# Reshaping a minibinder's interface with Cmr5

The target is Cmr5, a protein associated with the CRISPR type III-B/RAMP module, here from Actinomycetes. The site is a largely helical surface where alanines and larger nonpolar side chains lie among polar and charged ones.

Target sequence: MDQAMALAAKDMLPEKIGKELRTRYRQLPVMLHTAGLAATYAFVLSKRDDSALGTAYRKVADGIRKHIGDRALIGGRTHWGDDFELLEALAQANRSDYMRASAEIFALATWLSRLAEARFRDANADSGTAAGEPQPSGEETT

The starting binder, with 75 residues: MEPLSEKEYFLLIFFYSARVYTGLPLDDGFKPEEFPGLDKEDIELYKEFVKSSAGMTIKEIYRDINERYELGKKQ

In silico complex, binder last:
Amino acid sequence: MDQAMALAAKDMLPEKIGKELRTRYRQLPVMLHTAGLAATYAFVLSKRDDSALGTAYRKVADGIRKHIGDRALIGGRTHWGDDFELLEALAQANRSDYMRASAEIFALATWLSRLAEARFRDANADSGTAAGEPQPSGEETT
Amino acid sequence: MEPLSEKEYFLLIFFYSARVYTGLPLDDGFKPEEFPGLDKEDIELYKEFVKSSAGMTIKEIYRDINERYELGKKQ
């Protein structure tokens, strides 16, 4: 199942990932852990717009909704065409469905964060290494 | 009753859901100034939400958010 999660996460990423997007993808697993699936989904929906950051959040929102449907995680339903409907369904889901959906979306977000980090490093290796200043250390993330 | 945009609706659902999920105590749990990704306008919306939801039950808050969204659907 890890390979399926990795493929689903790969479909949710933009081709180029700067430092701000990297930080936001790293935030998602933390938010899922601390605030829960419904809150995190609502936050992602609230940040969508036509900017690069907002477009990335749109991809995340669409990917979460697609995965929940593809895996029939909430109420056995396989297709969710409406973000409002899914958000309400998450608020009303039985405990077993909600916990299972939360675990799968957390795994998905963890893969998303890992792939975003790799893509960020690839972009910086192309430009940063050419500048002659290697920076392997973790950057301040706040 | 103040109408909500779609973005405001989802942001209020975030605040509502985060409080319900994290449980009690409600008054010392969330500091929006310290939460990554909330801008100044988001923080002002949170403050208004705390004031407008004072004394309401969780069910009343959810209903209020949805009613405000219906008022602002085209705005």

All structures and outcomes here are model predictions, and none has been checked by experiment. Each mutant is made from the incumbent, the best design so far, and compared with it. Replacements are always in the binder.

## The start of helix 1 and the loop

The first mutant has aspartate in place of Glu6 and isoleucine in place of Gly37. The modelled interaction gets much weaker. Glu6 forms a salt bridge with target Arg48 and rests against target Phe84, while the shorter aspartate holds neither. Ile37 gains contacts with target Arg24, Gln27, Met31 and Phe43, but the loop loses its backbone hydrogen bonds to target Lys47 and Gln27, gaining one to Arg24. Either replacement could be responsible.

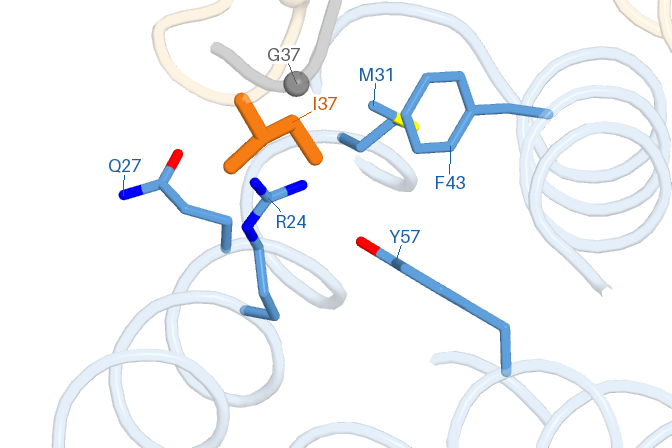
Isoleucine in place of Gly37 near target Arg24, Gln27, Met31 and Phe43, with the old residue gray, the new one orange and the target's residues blue. In every panel, a dashed line is a polar contact in that particular model; only those that persist from model to model count as bonds in the text.

Leucine in place of Gly37, with histidine in place of Tyr69, is predicted to be harmless, and the incumbent stays. Leu37 meets the same target residues as isoleucine and gives up the same hydrogen bonds, while His69 keeps the contact with target Phe84. The loop can apparently accept bulk, which casts suspicion on Asp6 in the previous mutant.

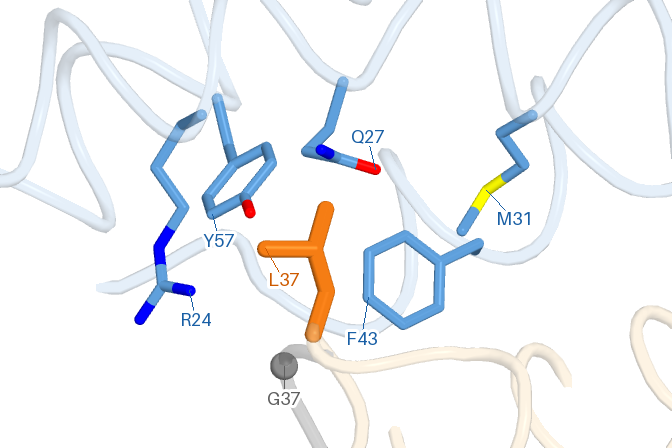
Leucine in place of Gly37, with target Arg24, Gln27, Met31 and Phe43.

With aspartate in place of Glu6 and methionine in place of Phe10, the modelled interaction is far weaker. In the incumbent, Phe10 spans target Leu45, Ser46, Phe84 and Leu87. The mutant has no reliably predicted placement, so its contacts cannot be read, though Asp6 is again involved in a large loss.

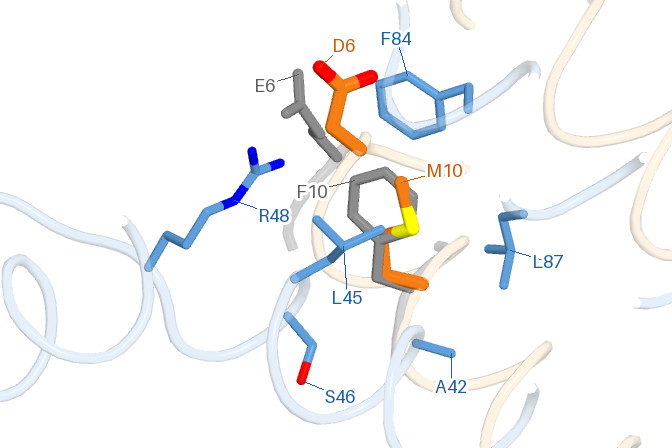
Methionine in place of Phe10 and aspartate in place of Glu6, with target Leu45, Ser46, Arg48 and Phe84.

## Aromatic residues facing target Ala35 and Phe84

Histidine in place of Tyr21 and tryptophan in place of Tyr69 make the modelled interaction stronger, and this mutant becomes the incumbent. Both keep their predecessors' partners: target Ala35 and Gly36 for His21, and target Phe84 for Trp69. A smaller ring may sit better near the target backbone, or a broader one may cover Phe84 better, but neither is tested alone.

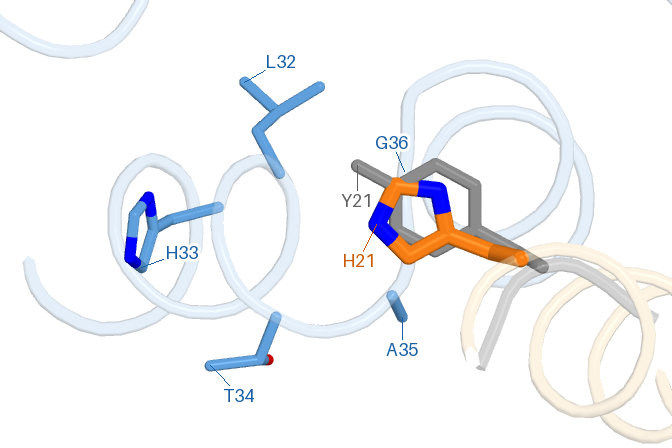
Histidine in place of Tyr21, with target His33, Thr34, Ala35 and Gly36.

Tyrosine in place of Phe35 and glutamine in place of Trp69 leave the modelled interaction about the same, so neither is kept. Tyr35 stays on target Met31 and trades target Phe43 for Ala35, while binder Leu38 takes up Phe43. Gln69 still reaches target Phe84, suggesting that an aromatic ring is optional there.

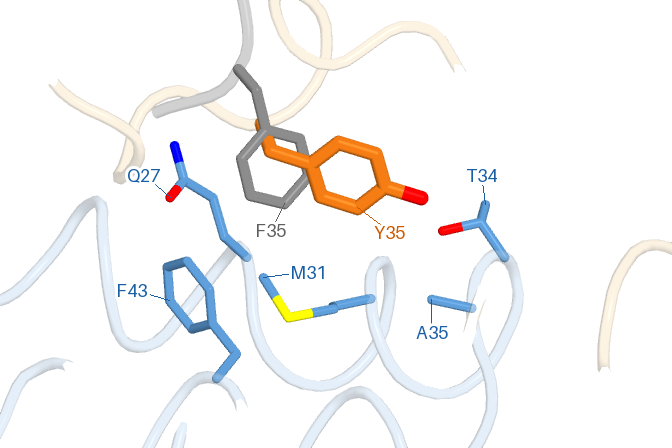
Tyrosine in place of Phe35, with target Met31, Ala35 and Phe43.

## Along helix 1

The next mutant carries tyrosine in place of Phe10 and isoleucine in place of Thr22, a pair predicted to be harmful. Tyr10 keeps target Leu45, Ser46 and Leu87 but loses Phe84. Position 22 only grazes target Thr34 in either form. The added hydroxyl may be awkward among nonpolar neighbours, although Ile22 could also contribute.

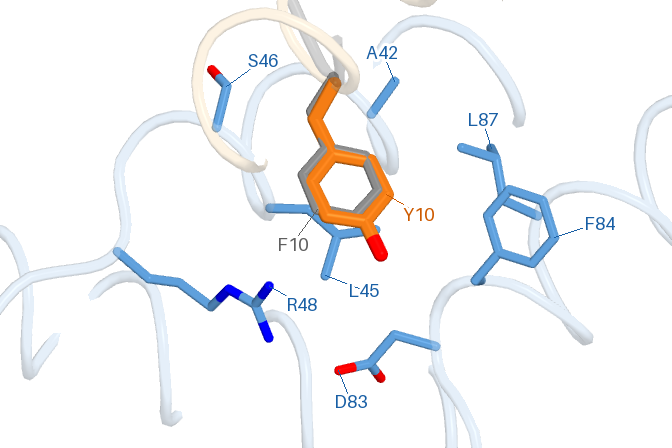
Tyrosine in place of Phe10, with target Leu45, Ser46, Phe84 and Leu87.

Tyrosine in place of Glu6, on its own, weakens the modelled interaction sharply. The ring still lies against target Phe84, but it has no negative charge to pair with target Arg48. Together with the aspartate mutants, this suggests that both the reach and the charge of glutamate matter here.

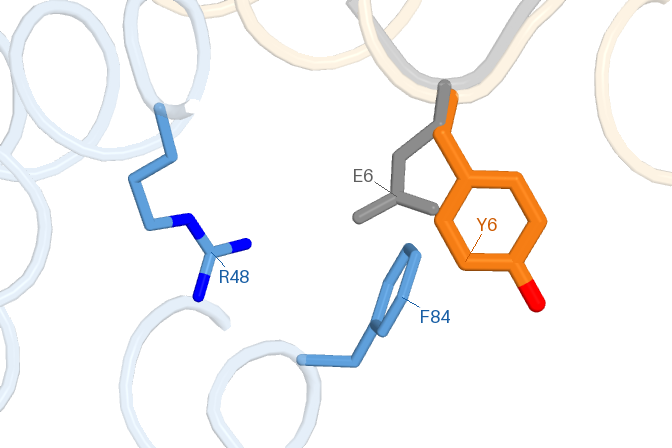
Tyrosine in place of Glu6, with target Arg48 and Phe84.

Tryptophan in place of Leu11, with valine in place of Phe14, is predicted to be very harmful. Leu11 normally sits against target Ser46, and Phe14 covers target Ala39, Ala42 and Phe43. The mutant's position on the target is too uncertain to interpret. Crowding at 11 and a gap at 14 are both plausible causes.

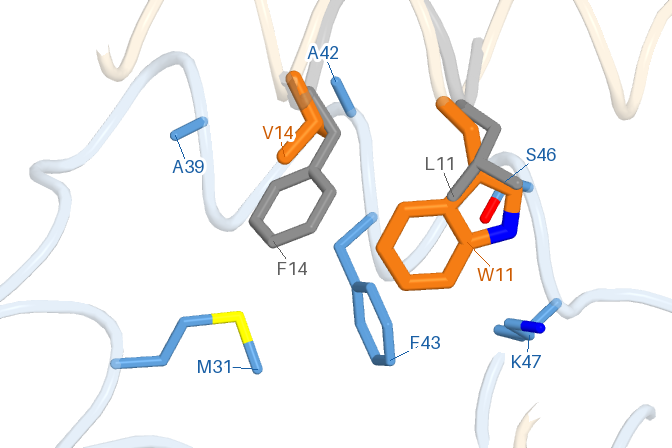
Valine in place of Phe14 and tryptophan in place of Leu11, laid onto the incumbent's pose, with target Ala39, Ala42, Phe43 and Ser46.

The modelled interaction also gets much weaker with leucine in place of Phe14 and valine in place of Ser17. Leu14 loses target Ala42, and Val17 keeps target Ala38 but loses Ala39. Binder Ile13 and His21 shed contacts too, with His21 leaving target Ala35 and Gly36. Branched valine may need more room than serine does, pushing the helix away from these alanines.

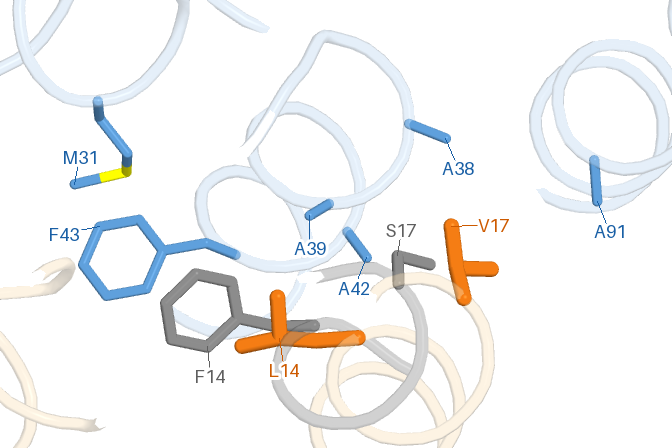
Leucine in place of Phe14 and valine in place of Ser17, with target Ala38, Ala39, Ala42 and Phe43.

Alanine in place of Tyr9 is predicted to do great harm. The tyrosine ring lies against target Phe84, whereas alanine makes no lasting contact, and binder Glu6 loses Phe84 as well. Binder Ile13 and Tyr62 pick up that target residue, but apparently cannot make up for the missing side chain.

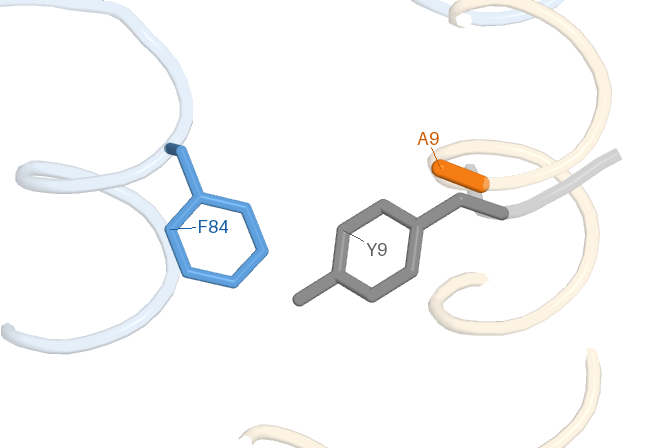
Alanine in place of Tyr9, with target Phe84.

With methionine in place of Ile13, the modelled interaction gets stronger, giving a new incumbent. Met13 keeps target Leu87 and gives up Ala42, while binder His21 gains a hydrogen bond to the backbone of target His33. A flexible, unbranched side chain may let the helix settle more comfortably, even with less direct contact.

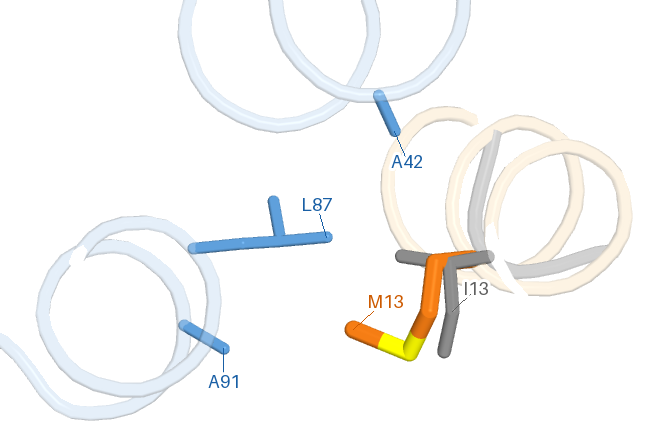
Methionine in place of Ile13, with target Ala42, Leu87 and Ala91.

## Helix 2 and the face of helix 1

Lysine in place of Glu48 is predicted to be harmless and is not carried forward. Neither side chain engages the target consistently, which probably explains why reversing the charge matters so little.

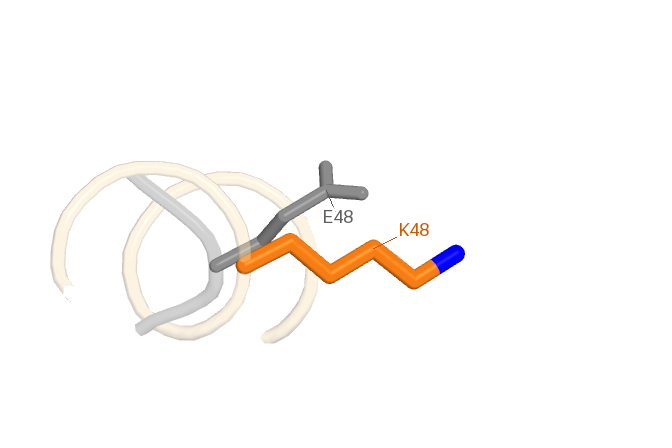
Lysine in place of Glu48, with no target residue near enough to draw.

Putting phenylalanine in place of both Tyr9 and Leu11 makes the modelled interaction weaker. Phe9 preserves the contact with target Phe84, but Phe11 only brushes target Ser46, and binder His21 loses its hydrogen bond. The cost could come from the missing hydroxyl at 9, the larger side chain at 11, or both.

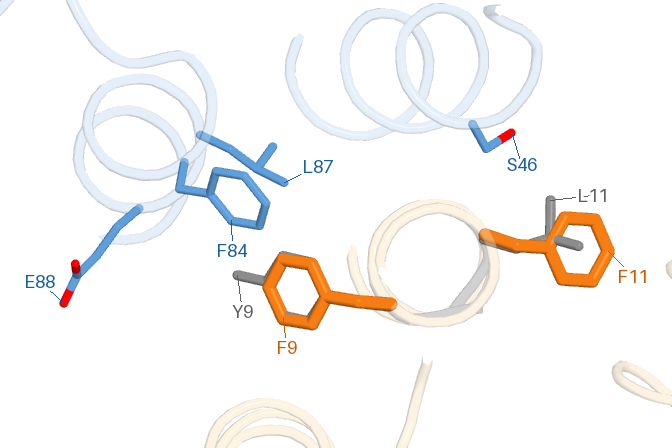
Phenylalanine in place of Tyr9 and Leu11, with target Ser46, Phe84, Leu87 and Glu88.

Leucine in place of Phe14, now with isoleucine in place of Asp42, is predicted to be harmful. Leu14 again lets go of target Ala42. Uncharged Ile42 cannot keep the aspartate's salt bridge with target Lys47, and the bridge from binder Glu6 to target Arg48 disappears too. Lost charge pairing is a plausible cause.

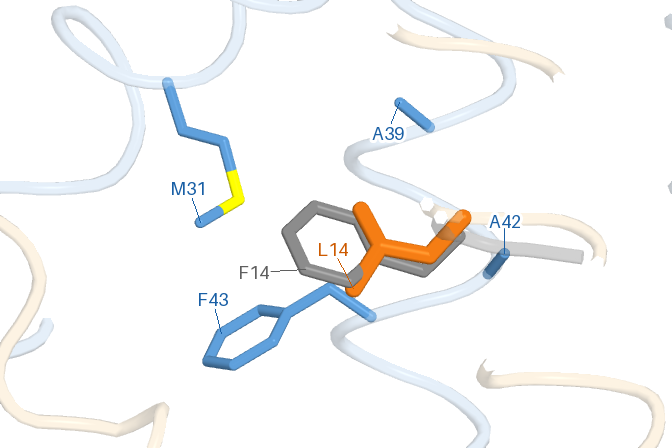
Leucine in place of Phe14, with target Ala39, Ala42 and Phe43.

## Around binder positions 10 and 14

The modelled interaction holds steady with leucine in place of Phe10 and methionine in place of Phe35, so the incumbent remains. Leu10 loses target Leu87, and Met35 only skims target Met31 and Phe43. Binder Leu38 and Tyr62 gain target Phe43 and Ala91, respectively, perhaps compensating. Glu6 loses its salt bridge without an overall cost, so that bridge alone may not explain the glutamate's value.

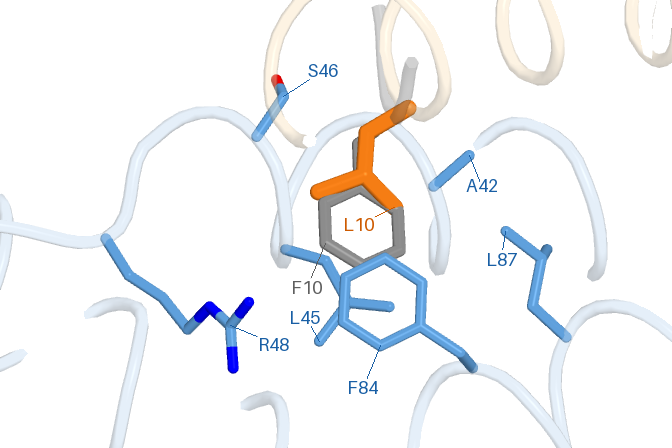
Leucine in place of Phe10, with target Leu45, Ser46, Phe84 and Leu87.

Tryptophan in place of Phe10 and phenylalanine in place of Ala18 are together predicted to be harmless, and neither is adopted. Trp10 adds target Asp83 to the old contacts, and Phe18 sits more firmly on target Ala35. Meanwhile, binder Glu6 loses target Phe84 and His21 loses its hydrogen bond. The gains and losses may cancel.

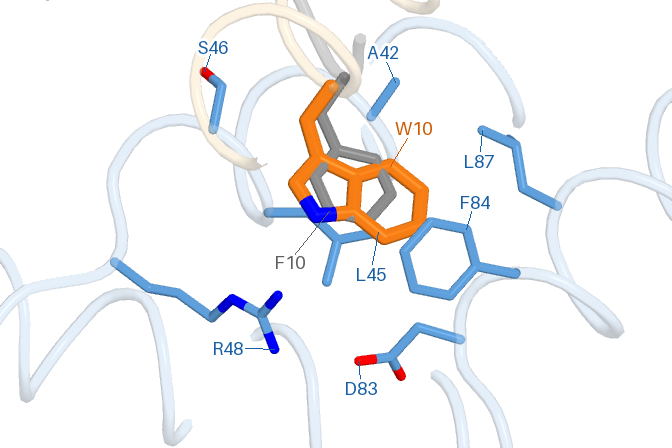
Tryptophan in place of Phe10, with target Leu45, Ser46, Asp83, Phe84 and Leu87.

Alanine in place of both Phe10 and Arg19 is predicted to be helpful, and this mutant takes over as incumbent. Ala10 keeps only target Leu45 and Ser46, position 19 has no persistent partner before or after, and the Glu6 salt bridge goes. However, binder Leu38 gains target Phe43, and binder Tyr62 gains target Ala91 and Gln92. Less bulk may let other parts of the binder approach, though the credit cannot be divided between the two alanines.

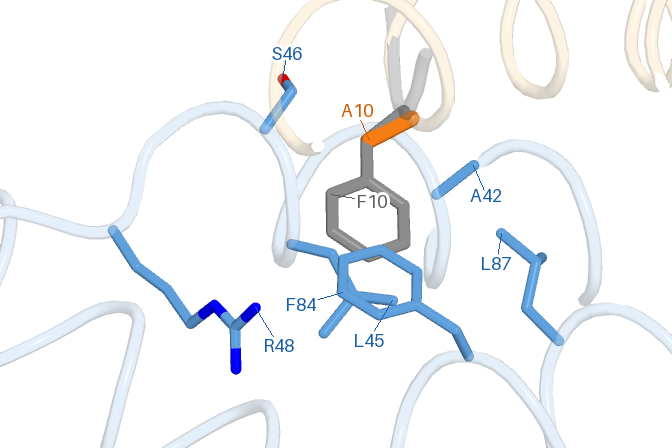
Alanine in place of Phe10, with target Leu45, Ser46, Phe84 and Leu87.

With leucine in place of Phe14 and glutamate in place of Phe35, the modelled interaction is essentially unchanged, and the incumbent stands. Leu14 keeps target Ala39 and Phe43, while Glu35 retains only a faint contact with target Met31. Leucine is thus tolerated in this setting, which hints that Val17 and Ile42 drove the earlier losses.

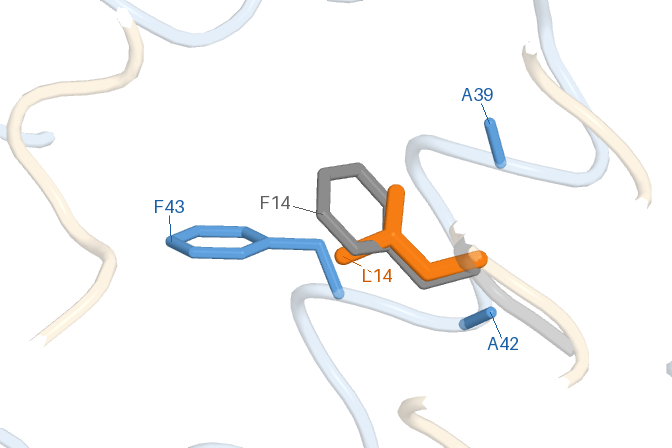
Leucine in place of Phe14, with target Ala39, Ala42 and Phe43.

Alanine in place of Leu12 weakens the modelled interaction. Neither residue has a regular target partner, and the only change is a new salt bridge between binder Asp39 and target Lys47, so the contacts do not explain the result. Leu12 may support the binder's own fold.

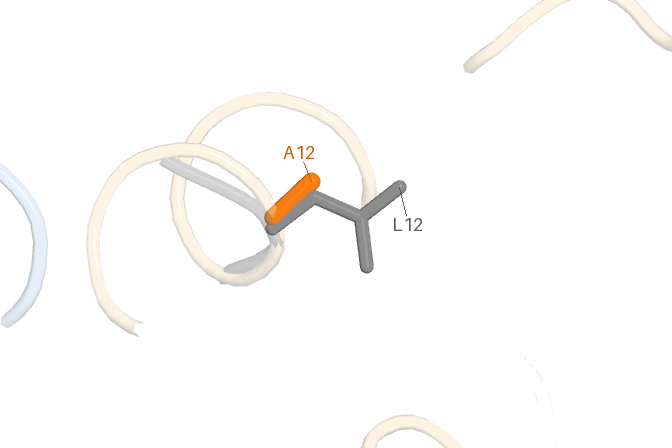
Alanine in place of Leu12, with no target residue close enough to show.

## What Cmr5 wants from a binder

The best design carries Ala10, Met13, Ala19, His21 and Trp69. Its predicted interaction is much stronger than the starting binder's, and its interface is modelled with confidence.

Final sequence: MEPLSEKEYALLMFFYSAAVHTGLPLDDGFKPEEFPGLDKEDIELYKEFVKSSAGMTIKEIYRDINERWELGKKQ

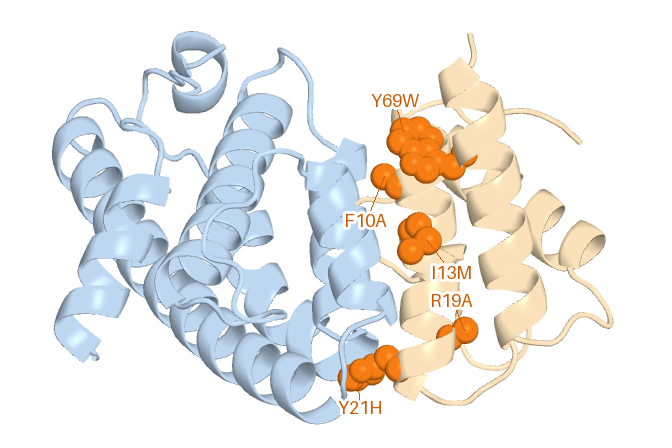
The whole final complex, with the target pale blue, the binder pale orange and side chains that differ from the start as orange spheres.

The predictions favor a binder whose first helix carries most of the interface. Glu6 and Tyr9 meet target Phe84, and neither tolerates the replacements tried alone. In the final model, binder Tyr9 and Trp69 also form hydrogen bonds with target Glu88. Further along, the predictions favor flexible methionine at 13 against target Leu87, a sizeable nonpolar residue at 14 over target Ala39 and Phe43, small serine at 17, and histidine at 21 beside the backbone of target His33. Outside this helix, binder Asp42 pairs with target Lys47, and binder Tyr62 meets target Ala91 and Gln92.

Binder position 10 needs no large side chain, and positions 35, 48 and 69 appear permissive. The predictions argue against replacing Glu6 or trimming Tyr9 or Leu12. On evidence from paired replacements only, they also discourage aromatic bulk at 11, tyrosine at 10, valine at 14 or 17, and removing the charge at 42. Overall, they favor side chains that let the helix sit comfortably on Cmr5 over those that simply add contacts.